The target is odorant-binding protein 16 from Tenebrio molitor.

Target sequence: MRHLVLIVATVIASTQAVLTDKQIQQLQKHTKVCRAETGVSLELIAKARNGDFADDLKLKEHFLCVGKRFGLATESGQIDLHVLRNRVRKATASEEETDNIVSKCVVKKDTPRETFFELSKCIHVNLPDFAPGD

Starting nanobody, numbered sequentially along the chain: QVQLVETGGGLVQAGGSLRLSCATSGFDIEYFSMGWYRQAPGKERELVASISMFGRTNYADSVKGRFTISRDNAKNTISLEMNSLKPDDTAVYYCNIIFGGGRPRDNWGQGTQVTVSS

Every structure and binding outcome here comes from a computed prediction of the interface, not a measurement.

## Candidate 1: p.Phe99Thr

For the p.Phe99Thr variant, predicted binding to the target deteriorates. In the starting nanobody, Phe99 of CDR3 rests against the target's Val18, Leu19 and Ile24. The variant cannot be placed reliably on the target, so its contacts are unknown. A small, polar threonine probably covers this hydrophobic patch poorly. The starting design remains the current lead.

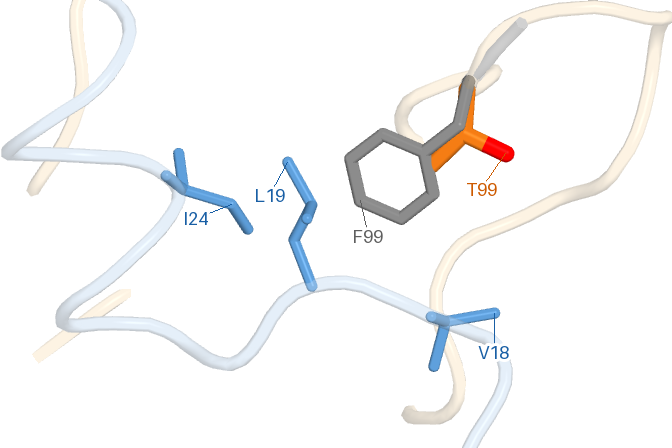
p.Phe99Thr overlaid on the earlier pose, with the old side chain gray, the new one orange, and target Val18, Leu19 and Ile24 blue. Throughout, dashed lines are the polar contacts of just the one model drawn; only those that persist from model to model count as bonds in the text.

## Candidate 2: p.Arg105Glu

Upon p.Arg105Glu, the complex is predicted to form far less readily. Arg105, in CDR3, makes a salt bridge with the target's Asp21, while the variant yields no dependable pose. Glutamate would put a negative charge beside that aspartate, likely turning attraction into repulsion. The mutation is dropped.

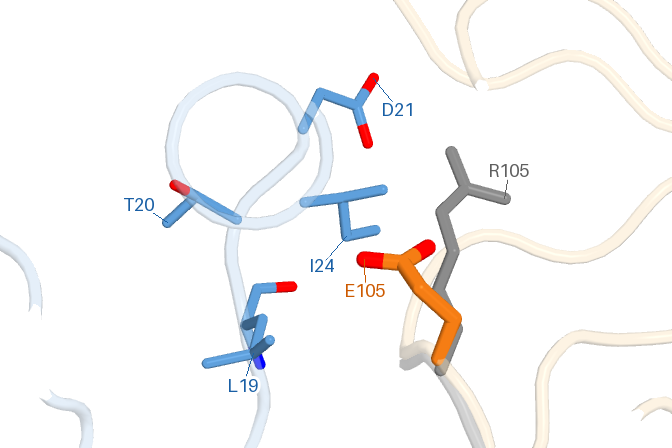
p.Arg105Glu overlaid on the earlier pose, near target Leu19, Thr20, Asp21 and Ile24.

## Candidate 3: p.Gly102Ser

The p.Gly102Ser variant's modelled grip on the target is tighter than before. Neither glycine nor serine at this CDR3 position touches the target consistently. Elsewhere, the nanobody's Asp28 gains a salt bridge with target Lys32, and its Asp106 loses contact with target Val18. Serine may restrict a flexible, glycine-rich loop, but no direct contact explains the gain. This variant becomes the current lead.

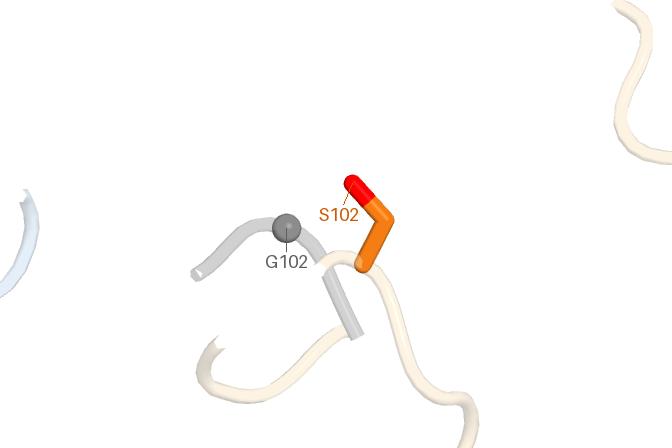
p.Gly102Ser, with no target residue near enough to be drawn.

## Candidate 4: p.Ile97Ala

Comparing p.Ile97Ala with the current lead, the predicted advantage goes to the lead by a wide margin. Ile97, at the base of CDR3, only grazes the target's Ile24, yet with alanine the model finds no convincing placement. So light a contact hardly accounts for the loss. The branched side chain may also support neighboring nanobody residues, and it is retained.

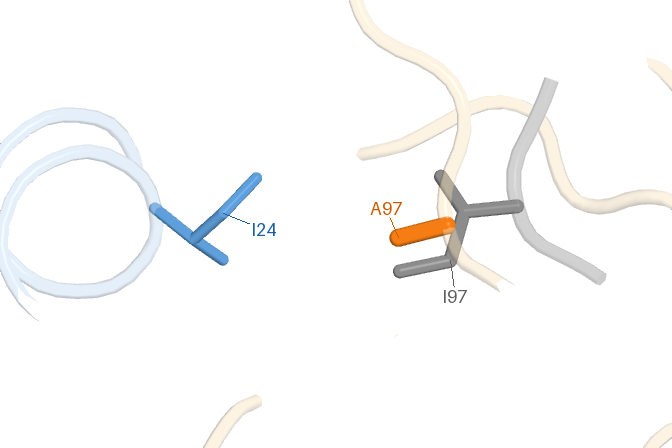
p.Ile97Ala beside target Ile24.

## Candidate 5: p.Tyr31Arg

Predicted affinity for the p.Tyr31Arg variant goes down sharply. Tyr31, in CDR1, lies against the target's Gln28, Thr31, Lys32 and Leu42, and has a backbone hydrogen bond with target Arg49. The arginine variant has no reliable pose. Losing the ring's packing while adding positive charge near the target's Lys32 and Arg35 is a plausible cause. Tyr31 stays.

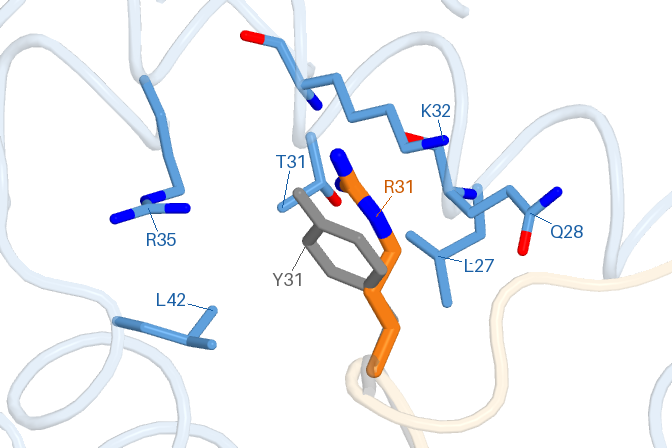
p.Tyr31Arg overlaid on the earlier pose, among target Leu27, Gln28, Thr31, Lys32, Arg35 and Leu42.

## Candidate 6: p.Tyr31Lys

For the p.Tyr31Lys variant, binding probably deteriorates severely. Again the tyrosine's well-defined position against the target helix gives way to an uncertain placement. Lysine, like arginine, is flexible and positively charged, which suggests that this already basic surface is better served by a neutral ring. The current lead is unchanged.

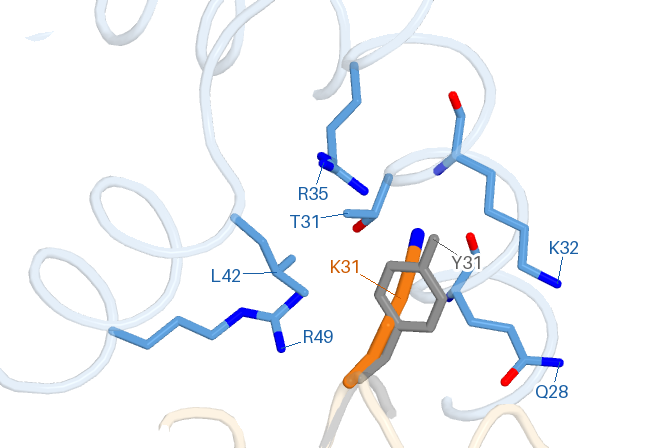
p.Tyr31Lys overlaid on the earlier pose, among target Gln28, Thr31, Lys32, Arg35, Leu42 and Arg49.

## Candidate 7: p.Phe99Tyr

Upon p.Phe99Tyr, the complex is expected to form less readily. Tyrosine keeps the ring that phenylalanine sets against the target's Val18, Leu19 and Ile24, but the variant does not settle into a trustworthy pose. Aromatic character alone is apparently not enough, and the added hydroxyl may be too polar or bulky for the patch. Phe99 is kept.

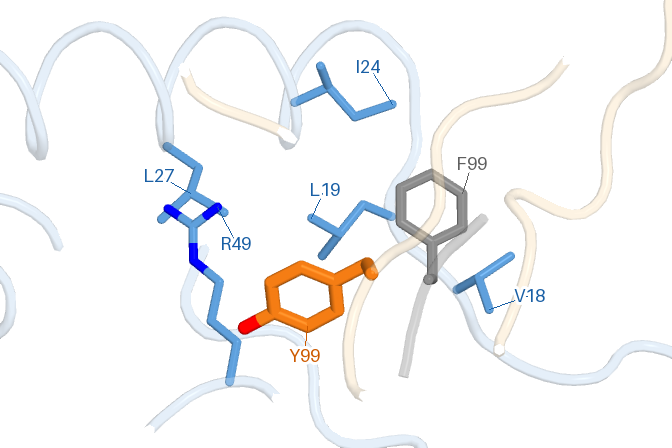
p.Phe99Tyr near target Val18, Leu19, Ile24, Leu27 and Arg49.

## Candidate 8: p.Phe54Tyr

The p.Phe54Tyr variant's predicted grip is much tighter than before. In CDR2, Phe54 touches the target's Leu42 and Glu43, whereas Tyr54 sits against Glu43 and Ala46, and the whole pose shifts. The nanobody gains contacts from Met53 to target Ile45 and from Asp106 to target Val18, plus a hydrogen bond from its Gly101 backbone to target Asn50. Its Asp28 loses the salt bridge with target Lys32, and its Tyr31 leaves target Leu42.

A hydroxyl may suit the polar surroundings of Glu43, though no hydrogen bond from it is seen, and much of the benefit could come from the repositioning. The current lead now carries p.Gly102Ser/p.Phe54Tyr.

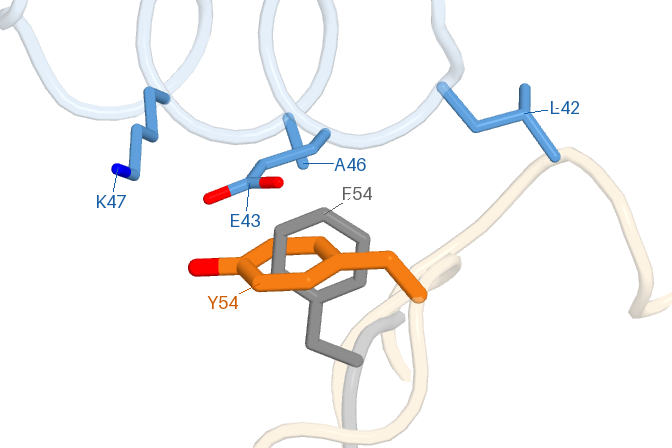
p.Phe54Tyr beside target Leu42, Glu43, Ala46 and Lys47.

## Candidate 9: p.Gly100Leu

Between p.Gly100Leu and the current lead, predicted binding favors the lead. Gly100, in CDR3, brushes the target's Arg49 and Asn50, and leucine makes similarly faint contact with Arg49, Pro128 and Phe130. The nanobody's Gly101 trades its hydrogen bond with target Asn50 for a backbone-to-backbone one with Arg49, and its Phe32 reaches target Leu27. The larger side chain seems to disturb the loop without gaining firm packing of its own, and it is not carried forward.

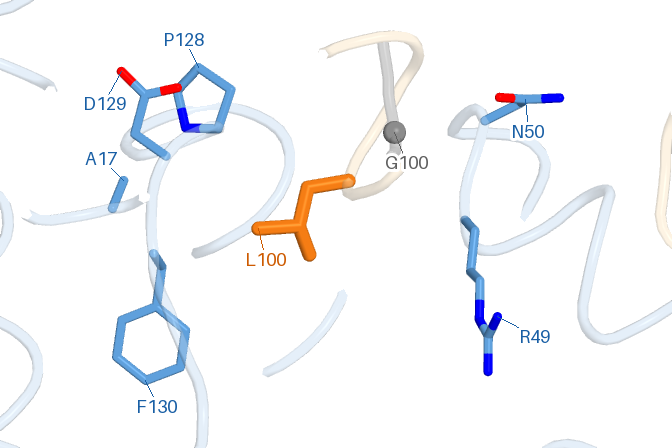
p.Gly100Leu near target Ala17, Arg49, Asn50, Pro128, Asp129 and Phe130.

## Candidate 10: p.Phe27Trp

Computed affinity for the p.Phe27Trp variant falls steeply. Both rings at this CDR1 position contact the target's Ile24, so tryptophan finds no new partner. The nanobody's Phe32 gains contact with target Leu27, while its Asp28 stops packing against target Gln28. These small changes do not explain so large a drop, although the bulkier ring may strain CDR1. Phe27 remains.

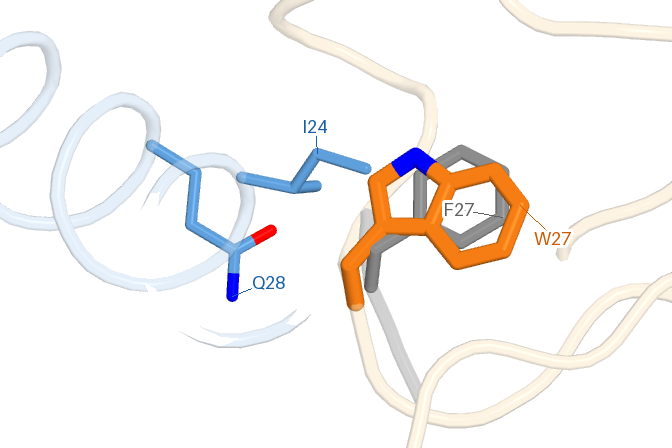
p.Phe27Trp beside target Ile24 and Gln28.

## Candidate 11: p.Phe99Lys

For the p.Phe99Lys variant, binding is likely to deteriorate greatly. Of phenylalanine's target partners, lysine keeps Leu19 but gives up Val18 and Ile24, forming a salt bridge with target Asp129. The pose moves, and the nanobody's Arg105 loses its salt bridge with target Asp21. The new charge pair apparently cannot make up for these losses. As with threonine and tyrosine, a more polar residue fares worse than phenylalanine, which stays.

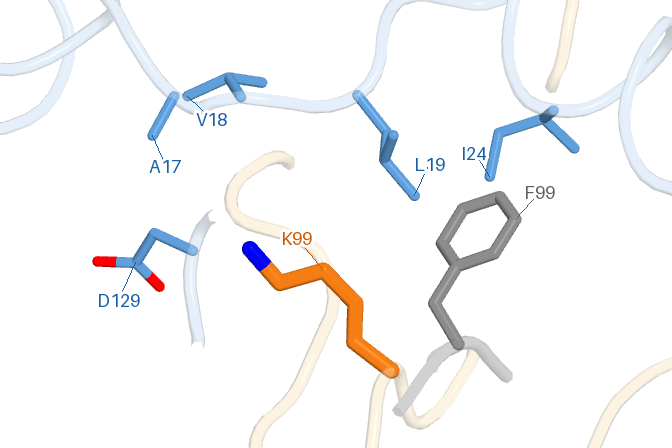
p.Phe99Lys near target Ala17, Val18, Leu19, Ile24 and Asp129.

## Candidate 12: p.Tyr31His

Upon p.Tyr31His, the modelled complex forms less readily. Histidine preserves tyrosine's contacts with the target's Thr31 and Lys32 and the backbone hydrogen bond with Arg49, but no longer reaches Gln28. The nanobody's Asp28 also loses its packing on target Gln28, while its Tyr54 picks up target Leu42. A smaller ring seems to do part of tyrosine's job, consistent with a milder loss than arginine or lysine caused in an earlier lead. The mutation is set aside.

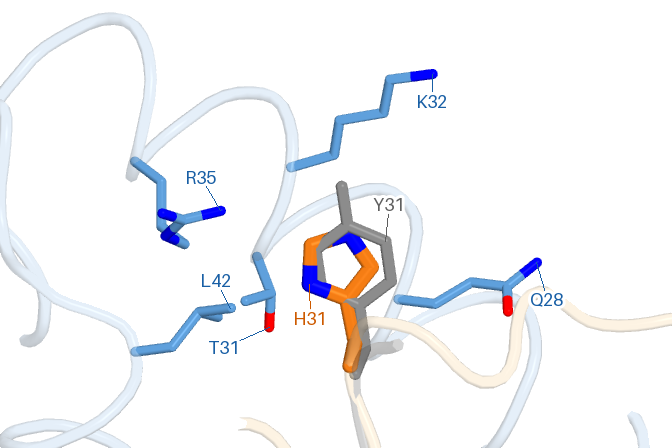
p.Tyr31His among target Gln28, Thr31, Lys32, Arg35 and Leu42.

## Candidate 13: p.Tyr54Arg

The p.Tyr54Arg variant's expected grip is far looser than before. Arginine still touches the target's Glu43, without forming a salt bridge, and loses tyrosine's contact with Ala46. Hydrogen bonds from the nanobody's Gly101 to target Asn50 and from its Arg103 to the backbone of target Pro128 disappear, although its Tyr31 regains target Leu42. The tyrosine ring may help seat the nanobody in a way that a flexible, charged chain cannot. Tyr54 is retained.

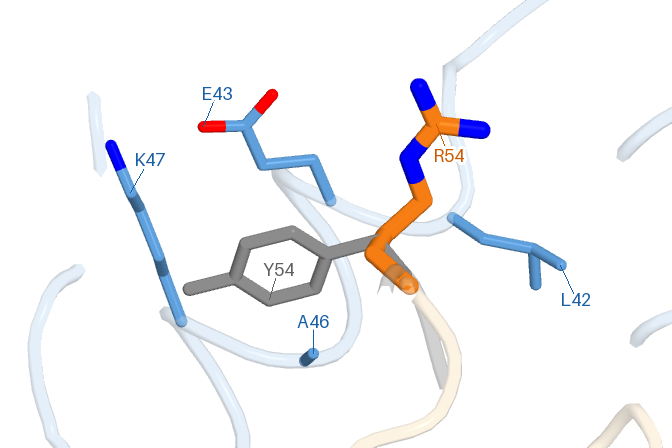
p.Tyr54Arg beside target Leu42, Glu43, Ala46 and Lys47.

## Candidate 14: p.Arg105Tyr

Comparing p.Arg105Tyr with the current lead, the predicted advantage goes to the variant. Arginine's salt bridge with target Asp21 becomes a hydrogen bond, and tyrosine also packs against the target's Thr20, Asp21 and Ile24. The nanobody's Arg103 moves its hydrogen bond from the backbone of target Pro128 to that of Val18 and touches target Ala17. Its Phe32 gains target Leu27, while its Asp28 loses packing on target Gln28.

Positive charge is therefore not required at position 105. Together with the glutamate result, this suggests that the site rewards a partner for Asp21, especially one that adds packing. The current lead becomes p.Gly102Ser/p.Phe54Tyr/p.Arg105Tyr.

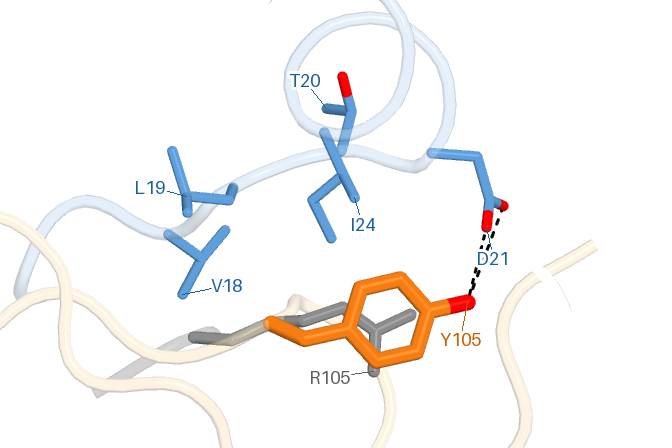
p.Arg105Tyr near target Val18, Leu19, Thr20, Asp21 and Ile24.

## Candidate 15: p.Tyr54Arg

Predicted affinity for p.Tyr54Arg, now made in the lead containing Tyr105, goes down sharply. Arginine again keeps contact with target Glu43 and loses Ala46. The nanobody's Pro104 leaves target Val18, while its Asp28 regains target Gln28 and its Arg103 touches target Leu19 and hydrogen-bonds to the backbone of target Asp129. The secondary changes differ between the two backgrounds, so the shared loss of ring packing on Ala46 is the likelier cause. The current lead stands.

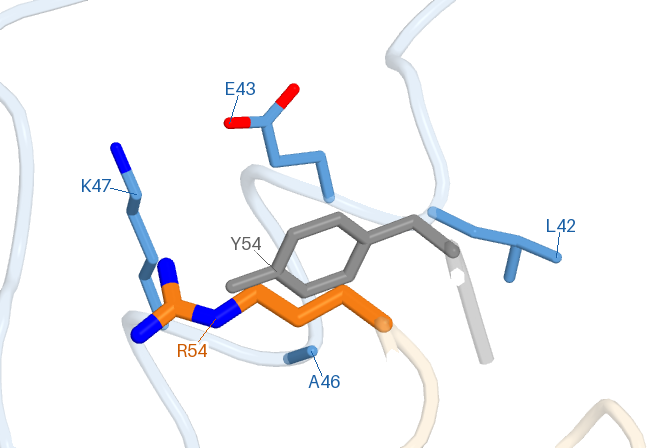
p.Tyr54Arg in the Tyr105 background, beside target Leu42, Glu43, Ala46 and Lys47.

## The final design and the target's preferences

The best design overall is p.Phe54Tyr/p.Gly102Ser/p.Arg105Tyr. It is predicted to bind far better than the starting nanobody, and its interface is modelled with confidence.

Final sequence: QVQLVETGGGLVQAGGSLRLSCATSGFDIEYFSMGWYRQAPGKERELVASISMYGRTNYADSVKGRFTISRDNAKNTISLEMNSLKPDDTAVYYCNIIFGGSRPYDNWGQGTQVTVSS

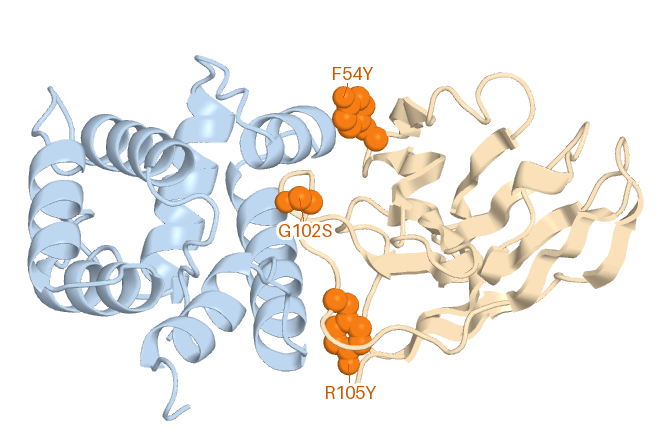
The whole final complex, with the target pale blue, the nanobody pale orange, and side chains that differ from the start as orange spheres.

The predictions favor hydrophobic and aromatic cover for the target's N-terminal segment and the helix that follows. Target Ile24 is central, contacted by the nanobody's Val2, Phe27, Phe32, Ile97 and Tyr105, with Tyr105 also hydrogen-bonding to target Asp21. Nanobody position 99 is best served, among the residues tried, by nonpolar phenylalanine, which ends up against target Leu19, Leu27 and Arg49.

Tyrosine is also preferred at nanobody position 31, against target Gln28, Thr31 and Lys32, and at position 54, against target Glu43 and Ala46, where the neighboring Met53 packs along the same helix. In CDR3, the predictions favor glycine over leucine at 100 and serine over glycine at 102, possibly for reasons of loop shape.

They disfavor positive charge at nanobody positions 31, 54 and 99, negative charge at 105, a smaller ring at 31, a hydroxyl-bearing residue at 99, tryptophan at 27 and alanine at 97. Overall, they favor well-fitted rings and neutral hydrogen bonds over added charges, even where an opposite charge lies nearby on the target.